# Editing an antibody against a RelE/StbE family toxin

The target was an addiction module toxin of the RelE/StbE family from Cruoricaptor ignavus, possibly a single domain of it. The binder was an antibody Fv.

Target sequence: MAEIEIFWSEIAINQRKDIVKYWNKRNGNSNYSNRLNRLINKKLNTVKLHPKIGTLIENFDARMLHIENFGLVYQLKTNQVRILAFWDQRQDPEKLLEC

Starting design: VH: QVQLVQSGAEVKKPGSSVKVSCKASGGSIVSRQISWVRQAPGQGLEWMGWILALFGRENYAQKFQGRVIITADESSNTAYMELNSLKSEDTAVYYCAKRMRPTYSPKGIQANGGLDIWGQGTMVTVSS VL: DIVLTQTPLSLPVSLGDQASISCRSSQSLLDSEGINRLHWYLQKPGQSPKLLIYKASERFSGVPDRFSGSGSGTDFTLKISRVEAEDLGVYFCSQSFQGPKYTFGAGTKLELK

Predicted starting complex, target first:
């Protein structure tokens, strides 16, 4: 049985790091960031089992899955889930091109 | 630090095509917006287009639409600009340049917008 | 397309002078987030352009503090408080407001009298 691989883009890695840095600085501890990372991992396991669970994003070949106030933007490839972005779910998707 | 190294100078005949390469080191080229900018001898800078390969998106200046093809190859970490149907007016130095990384926050993406790293340039001469 | 008009096109100076270069935009470059999407580059003879100032007033890494950018909306200025020999070359303004498109001003040549 083919397993689905998770690939994190450099963009998504940087967004995740910046969000962690923001909350760690604001809170003076890593409690929220650690919980957020656990939620991300849980959602990634869900995507591996149900790759089409995310909502299609118009004009992108991508889907979005909600994690609290954030969206995990991902693209399906043969046996691969590519994480394209991790950002505020309320943002206009066209702002992904500001990268 | 990202660095961009371009292919060498080329001499071409009118009506032919040229494909200039731009190889990145120190970072992934497909995760960056890469622009192509040219400069004719004694002239200013002219933006040709950009690619953001991770999202499968390209944008071309209207002047070059239909003649320019910008691509990127993730495995070789190289971007390419191909200019077809060359004319003597296409004689120029061709640069690749990357856009500054934006600032990310829980409130979204804030673009910095500048082209912070430039390749060394590739002279393309079109002569009959 | 947004047109950027630089003045002067040529700026003769003596070393140690203050220099001032203007860039005027055909439309406002102030975005909905309050950011002026205007950038400055220096191109020395035989070299690629180098970023000096981004977002109208932010100095890029390694740029000396004698360079300063100011202005908002349609009118922008680059100042050099004391010109040094290494500052000679052509200065370009550029905009990134029009979504994916960039445009450049025609350039201002900073040269010795």
């Amino acid at each position: 049985m083919a397993e689905i691989e998770i690939f994190w883009s450099e963009i998504a890695i940087n967004q995740r790091k910046d969000i962690v840095k923001y909350w760690n600085k604001r809170n003076g501890n890593s409690n929220y960031s650690n919980r957020l990372n656990r939620l991300i991992n849980k959602k990634l396991n869900t995507v591996k089992l149900h790759p089409k669970i995310g909502t299609l994003i118009e004009n992108f070949d991508a889907r979005m899955l909600h994690i609290e106030n954030f969206g995990l933007v991902y693209q399906l490839k043969t046996n691969q889930v590519r994480i394209l972005a991790f950002w505020d779910q309320r943002q206009d998707p066209e702002k992904l091109l500001e990268c | 630090q990202v660095q961009l190294v371009q292919s060498g100078a080329e001499v071409k005949k009118p009506g032919s095509s040229v494909k200039v390469s731009c190889k990145a080191s120190g970072g992934s080229i497909v995760s960056r917006q890469i622009s192509w900018v040219r400069q004719a001898p004694g002239q200013g800078l002219e933006w040709m287009g950009w690619i953001l390969a991770l999202f499968g998106r390209e944008n071309y200046a209207q002047k070059f639409q239909g003649r320019v093809i910008i691509t990127a190859d993730e495995s070789s970490n190289t971007a390419y600009m191909e200019l077809n149907s060359l004319k003597s007016e296409d004689t120029a130095v061709y640069y690749c340049a990357k856009r500054m990384r934006p600032t990310y926050s829980p409130k979204g993406i804030q673009a910095n917008g500048g082209l912070d790293i430039w390749g060394q340039g590739t002279m393309v001469t079109v002569s009959s | 397309d947004i047109v950027l008009t630089q003045t002067p096109l040529s700026l003769p100076v003596s070393l140690g002078d203050q220099a001032s270069i203007s860039c005027r935009s055909s439309q406002s470059l102030l975005d909905s987030e309050g950011i002026n999407r205007l950038h400055w580059y220096l191109q020395k003879p035989g070299q690629s352009p180098k970023l000096l100032i981004y977002k109208a007033s932010e100095r890029f890494s390694g740029v000396p503090d004698r360079f300063s950018g100011s202005g908002s909306g349609t009118d922008f200025t680059l100042k050099i408080s004391r010109v040094e020999a290494e500052d000679l070359g052509v200065y370009f303004c550029s905009q990134s407001f029009q979504g994916p498109k960039y445009t450049f001003g025609a350039g201002t040549k900073l040269e010795l009298k």

The target's site combined a helical stretch from E10 to W23, strand residues including F70, L84 and W87, loop residues including F60 and Q91, and the C-terminal segment from E94 to C99. Numbering runs sequentially along each chain rather than following an antibody scheme.

All structures and outcomes here were computed, with a prediction rather than an experiment deciding each result. Each step was compared with the best design so far.

## Step 1: heavy-chain R99Y

Heavy-chain R99, in CDR-H3, lay against target E98 and formed a salt bridge with it. With tyrosine there, predicted affinity decreased sharply, and the starting design was retained. The variant could not be placed confidently on the target. A rigid, uncharged ring probably suited this acidic spot less well than flexible arginine.

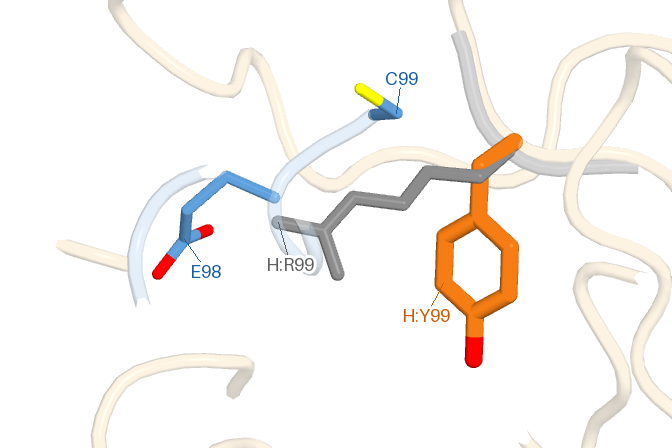
Heavy-chain R99Y laid onto the earlier design's pose near target E98 and C99, with the old side chain gray, the new one orange and target residues blue. In every panel, a dashed line is a polar contact in that particular model; the discussion ignores those that don't recur across predictions.

## Step 2: heavy-chain K107N

Heavy-chain K107 made a backbone hydrogen bond to target Q91. Its replacement by asparagine was predicted to be neutral and was not kept. The bond survived, which suggested that the lysine side chain contributed little.

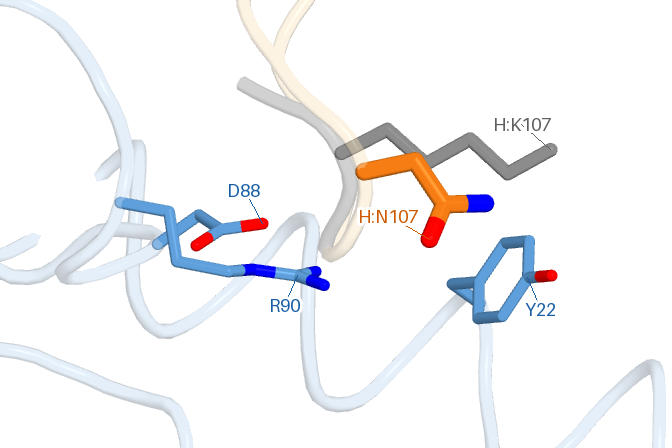
Heavy-chain K107N with target Y22, D88 and R90.

## Step 3: heavy-chain A111N

Heavy-chain A111 rested against target E98. When it became asparagine, the modelled interface improved, giving a new best design so far. N111 hydrogen-bonded to E98, and heavy-chain I109 also met that residue, while the salt bridges to it from heavy-chain R99 and light-chain R37 disappeared. An amide can donate a hydrogen bond to a carboxylate, as a methyl group cannot, and this may have outweighed the losses.

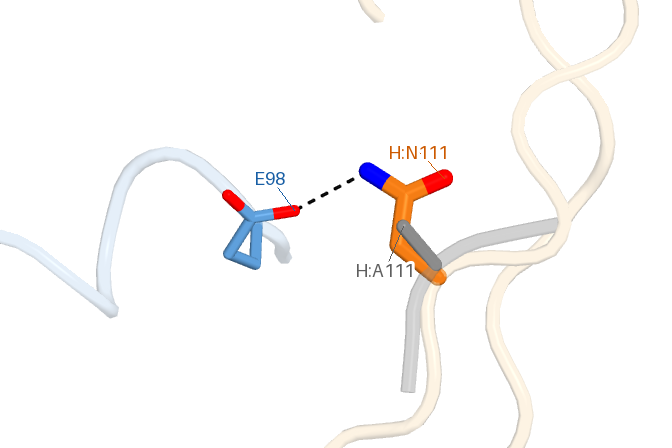
Heavy-chain A111N with target E98.

## Step 4: heavy-chain R32K

In CDR-H1, heavy-chain R32 formed a salt bridge with target E10. Lysine left computed binding about the same, so arginine stayed. K32 made the same bridge, implying that either positive side chain could serve.

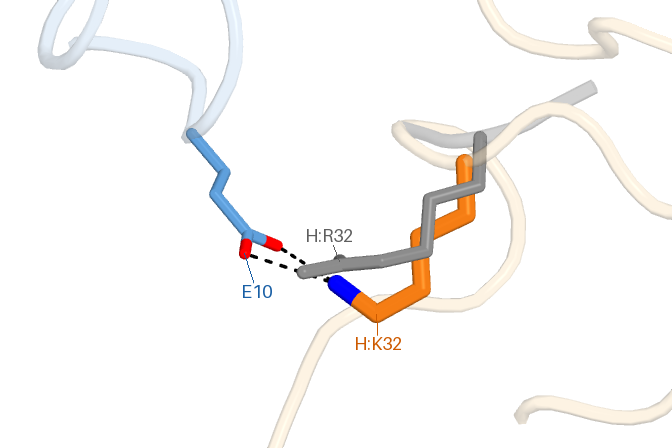
Heavy-chain R32K with target E10.

## Step 5: heavy-chain S31D + P106G

Heavy-chain S31 touched target I11, while heavy-chain P106 sat against target I19, Y22, W23 and F70. Together the edits were predicted to be beneficial, and both were carried forward.

D31 lay against E10 and I11 and hydrogen-bonded to their backbone, despite the nearby negative charge of E10. G106 only grazed Y22, but heavy-chain Y104 shifted from target N14 and Q15 toward I19 and Y22. Aspartate may have capped the start of the target helix, and glycine may have let the loop resettle. Neither edit could be credited separately.

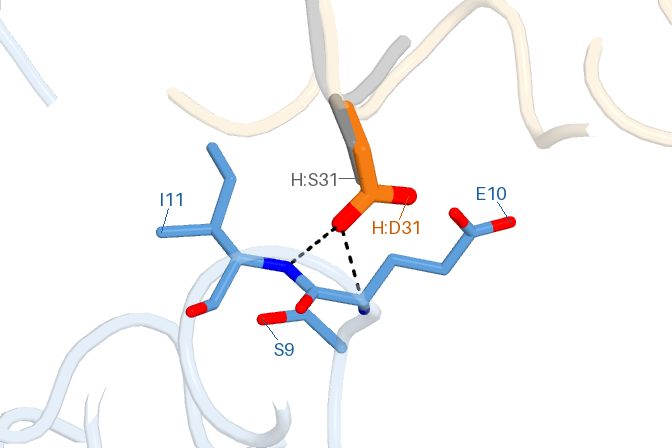
Heavy-chain S31D with target S9, E10 and I11.

## Step 6: heavy-chain G27S + F55S

Heavy-chain G27 hardly reached target E10, whereas heavy-chain F55, in CDR-H2, nestled against target F60, L84, L96 and C99. The pair was predicted to impair binding severely and was discarded. No reliable pose emerged. Losing a ring from a hydrophobic patch was the likelier cause, although G27S could have contributed.

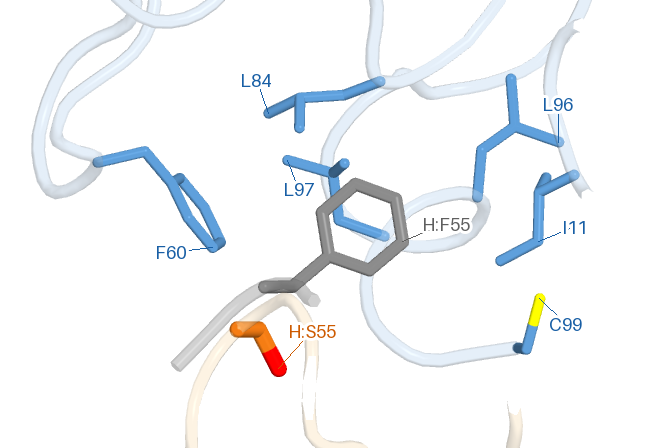
Heavy-chain F55S with target I11, F60, L84, L96, L97 and C99.

## Step 7: heavy-chain Y104N

Heavy-chain Y104 now lay across target D18, I19, Y22 and F70. Predicted affinity was essentially unchanged with asparagine, and tyrosine was retained. N104 gave up the hydrophobic neighbors but hydrogen-bonded to D18, and heavy-chain I109 gained a backbone hydrogen bond to target K95. These polar gains apparently balanced the lost packing.

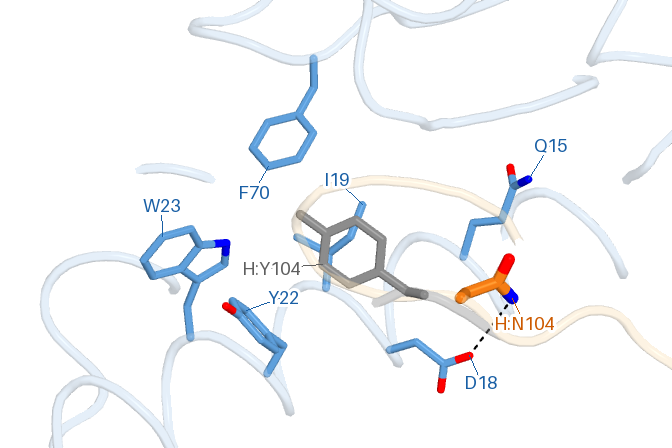
Heavy-chain Y104N with target Q15, D18, I19, Y22, W23 and F70.

## Step 8: heavy-chain L54T + R57F

Heavy-chain L54 contacted target S9, I11 and L84. Heavy-chain R57 hydrogen-bonded to the backbone of target N59 and leaned on F60 and L97. Computed binding went down steeply with the two edits, and neither was kept. The variant's placement was uncertain. Threonine offers less hydrophobic reach than leucine, and phenylalanine's ring lacks arginine's hydrogen-bond donors, so either loss could have been responsible.

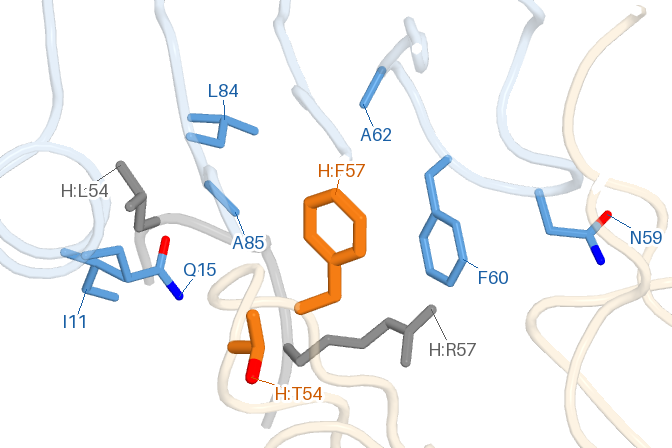
Heavy-chain L54T + R57F with target I11, Q15, N59, F60, A62, L84 and A85.

## Step 9: heavy-chain L52I + R99D

Heavy-chain L52 touched target L97. Heavy-chain R99 lay against target E98 and hydrogen-bonded to the backbone of L97 and C99. The combination was predicted to be strongly deleterious and was dropped. It yielded no trustworthy pose. Aspartate would bring negative charge toward E98 and, like the earlier tyrosine, lack arginine's cluster of donors. That made R99D the main suspect, though L52I was not tested alone.

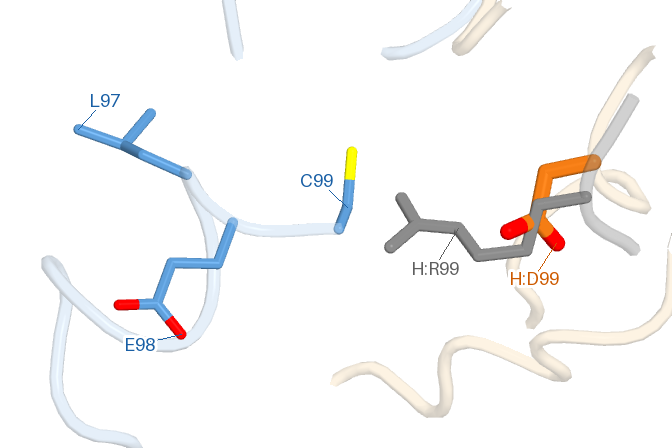
Heavy-chain R99D with target L97, E98 and C99.

## Step 10: heavy-chain G106E

Heavy-chain G106 made only glancing contact with target Y22. The modelled interface deteriorated with glutamate, so glycine remained. E106 reached target I19 and formed a main-chain hydrogen bond with D88, but farther away heavy-chain D31 lost its bond to the I11 backbone and heavy-chain S28 and L54 lost packing. A charged group beside hydrophobic I19 may have been costly and shifted the antibody.

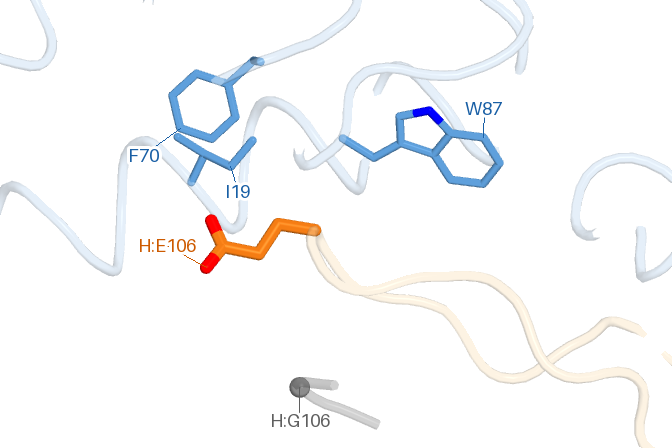
Heavy-chain G106E, with the old binder laid onto the new pose, near target I19, F70 and W87.

## Step 11: heavy-chain T103E

Heavy-chain T103 had no consistent contact with the target. With glutamate in its place, predicted affinity increased, and this became the best design so far. E103 merely brushed target D18, while heavy-chain R99 gained a hydrogen bond to the backbone of target E98. An indirect effect on the loop was possible, but the contacts did not clearly explain the gain.

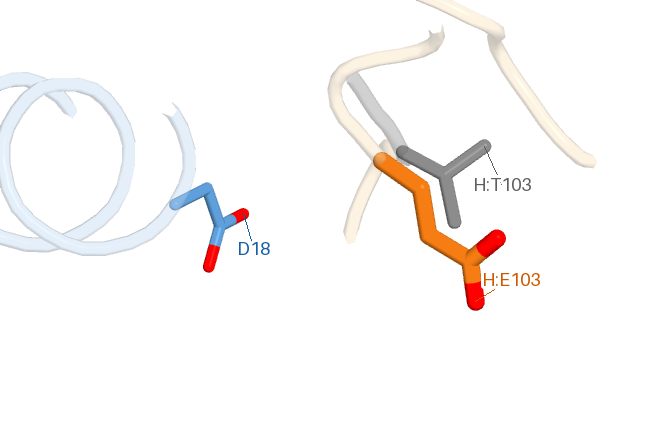
Heavy-chain T103E with target D18.

## Step 12: heavy-chain G27E + N111E

Heavy-chain G27 sat at the fringe of target E10, and heavy-chain N111 at this stage rested against target E98. Computed binding went down markedly with glutamate at both positions, and the pair was rejected. E27 lay near E10, E111 pressed against E98, and heavy-chain R32 lost its salt bridge to E10. Like-charge repulsion was plausible at either site, but their shares could not be separated.

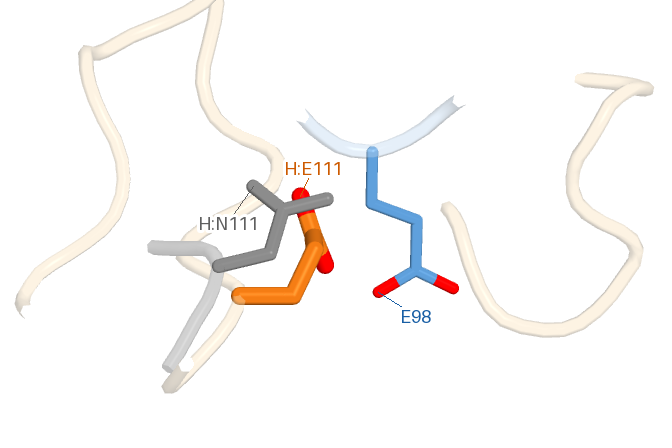
Heavy-chain N111E with target E98.

## Step 13: heavy-chain W50V + S105D

Both old residues made marginal contacts, heavy-chain W50 with target L97 and heavy-chain S105 with target Y22. The modelled interface deteriorated greatly, and the edits were set aside. V50 had no lasting target contact, D105 made a backbone hydrogen bond to Y22, and heavy-chain R99 lost its bond to the L97 backbone. These modest changes did not account for so large a decline.

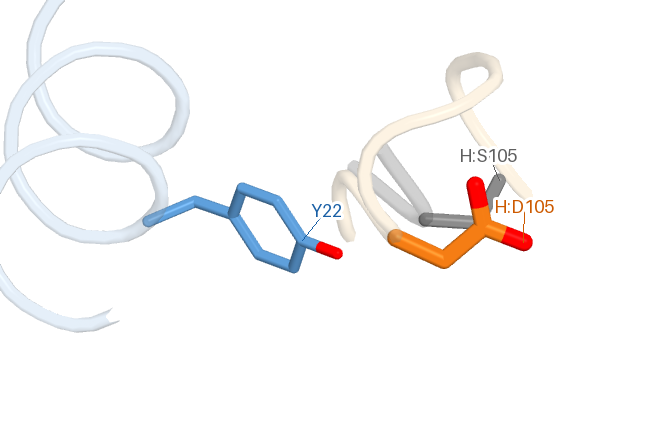
Heavy-chain S105D with target Y22.

## Step 14: heavy-chain Y104D

Heavy-chain Y104 covered target D18, I19, Y22 and F70 and by now also hydrogen-bonded to W23. Aspartate was predicted to be highly deleterious and was not adopted. The variant had no dependable pose. Similarly sized asparagine had been tolerated, so charge was the likely problem: aspartate could not donate a hydrogen bond to D18 and would repel both it and the newly added heavy-chain E103.

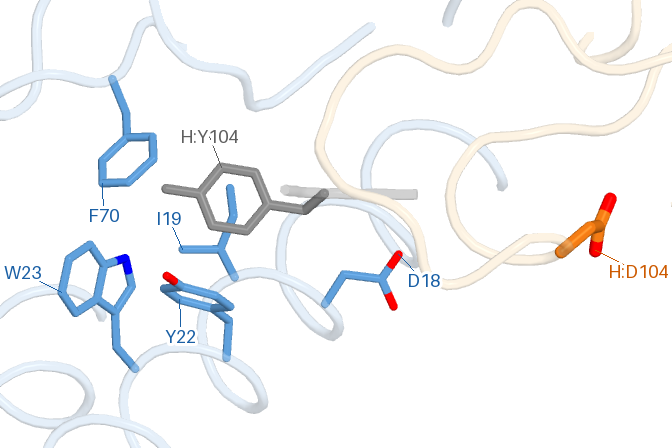
Heavy-chain Y104D laid onto the earlier design's pose near target D18, I19, Y22, W23 and F70.

## Step 15: heavy-chain F55W + I109V

Heavy-chain F55 sat against target F60, L84, L96 and C99. Heavy-chain I109 also touched C99 and made a backbone hydrogen bond to target Q91. Predicted affinity decreased substantially, so both original residues stayed.

W55 additionally reached target A62, V73 and L97 but left C99, while V109 only skimmed Q91. The larger ring may have fitted poorly, or the shorter valine may have loosened CDR-H3. In either case, broader contact at position 55 did not ensure a better prediction.

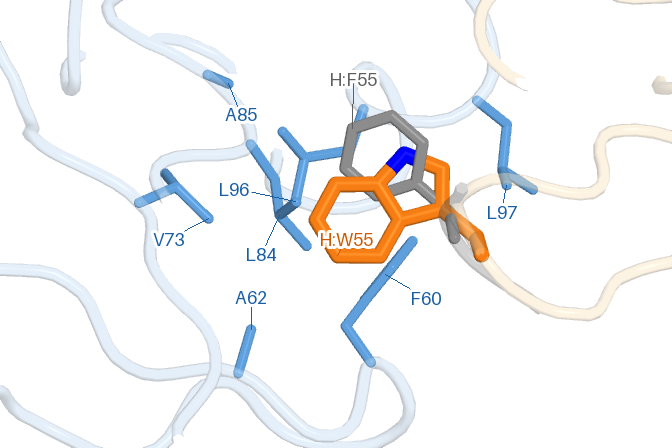
Heavy-chain F55W with target F60, A62, V73, L84, A85, L96 and L97.

## Step 16: heavy-chain L52F

Heavy-chain L52 lay against target L97. Phenylalanine was predicted to be neutral here and was not carried forward. F52 kept that contact and extended to target I11 and C99. There appeared to be room for a larger hydrophobic group, but no net reward for supplying one.

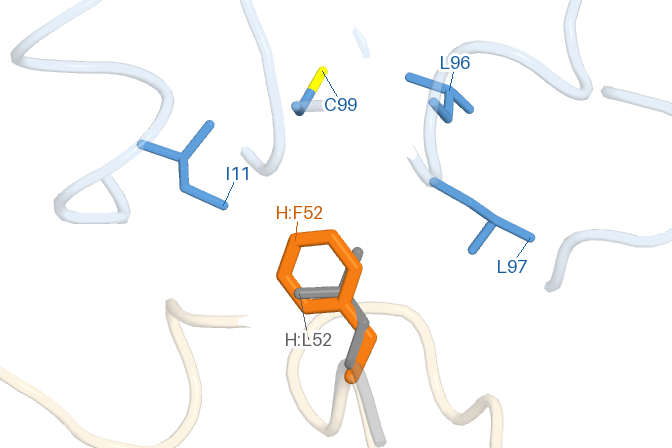
Heavy-chain L52F with target I11, L96, L97 and C99.

## Step 17: heavy-chain W50V

Heavy-chain W50, which scarcely met target L97, was now changed alone. Valine was predicted to impair binding, and tryptophan was kept. V50 made no persistent target contact. Heavy-chain R57 lost contact with target F60, and heavy-chain R99 lost both its packing on E98 and its bond to the L97 backbone. Tryptophan therefore seemed to support neighboring binder residues. The decline was smaller than in step 13, suggesting that S105D had added a penalty there.

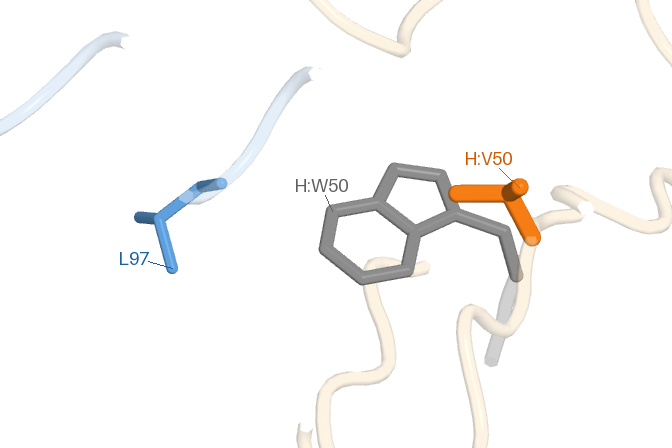
Heavy-chain W50V with target L97.

## The final design: heavy-chain S31D + T103E + P106G + A111N

The best design overall came from step 11. Its interface was modelled with confidence, and its predicted binding was far better than that of the starting design.

Final design: VH: QVQLVQSGAEVKKPGSSVKVSCKASGGSIVDRQISWVRQAPGQGLEWMGWILALFGRENYAQKFQGRVIITADESSNTAYMELNSLKSEDTAVYYCAKRMRPEYSGKGIQNNGGLDIWGQGTMVTVSS VL: DIVLTQTPLSLPVSLGDQASISCRSSQSLLDSEGINRLHWYLQKPGQSPKLLIYKASERFSGVPDRFSGSGSGTDFTLKISRVEAEDLGVYFCSQSFQGPKYTFGAGTKLELK

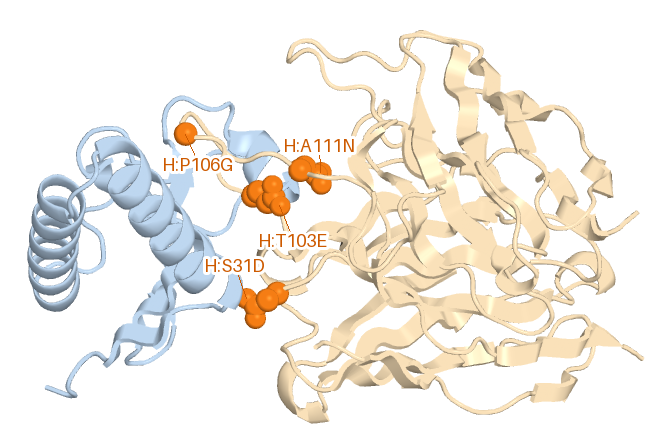
The whole final complex, with the target pale blue, the binder pale orange and side chains that differ from the start shown as orange spheres.

## What the predictions favor against this target

The predictions favor hydrophobic heavy-chain L52, L54 and F55 over the target patch of I11, F60, L84, L96 and L97, with R57 alongside and bulky W50 in support. Position 52 also accepts phenylalanine. Changes at 54, 55 and 57 fared badly, though only paired edits were tried.

Around this patch, they favor positive charge or hydrogen-bond donors facing the target's acids. That means heavy-chain arginine or lysine at 32 for E10, arginine at 99 and asparagine at 111 for the E98 region, and tyrosine or asparagine at 104 for D18. Heavy-chain R101 and E74 and light-chain E33 formed further salt bridges, to target D18, R82 and K95 respectively, but were never varied.

Acidic binder residues depend on placement. The predictions favor heavy-chain E103 at the edge of the interface, and D31 at the target helix backbone in combination with G106. They argue against aspartate at heavy-chain 104 and glutamate at 106 and, less certainly because the edits were paired, against acids at 27, 99, 105 and 111.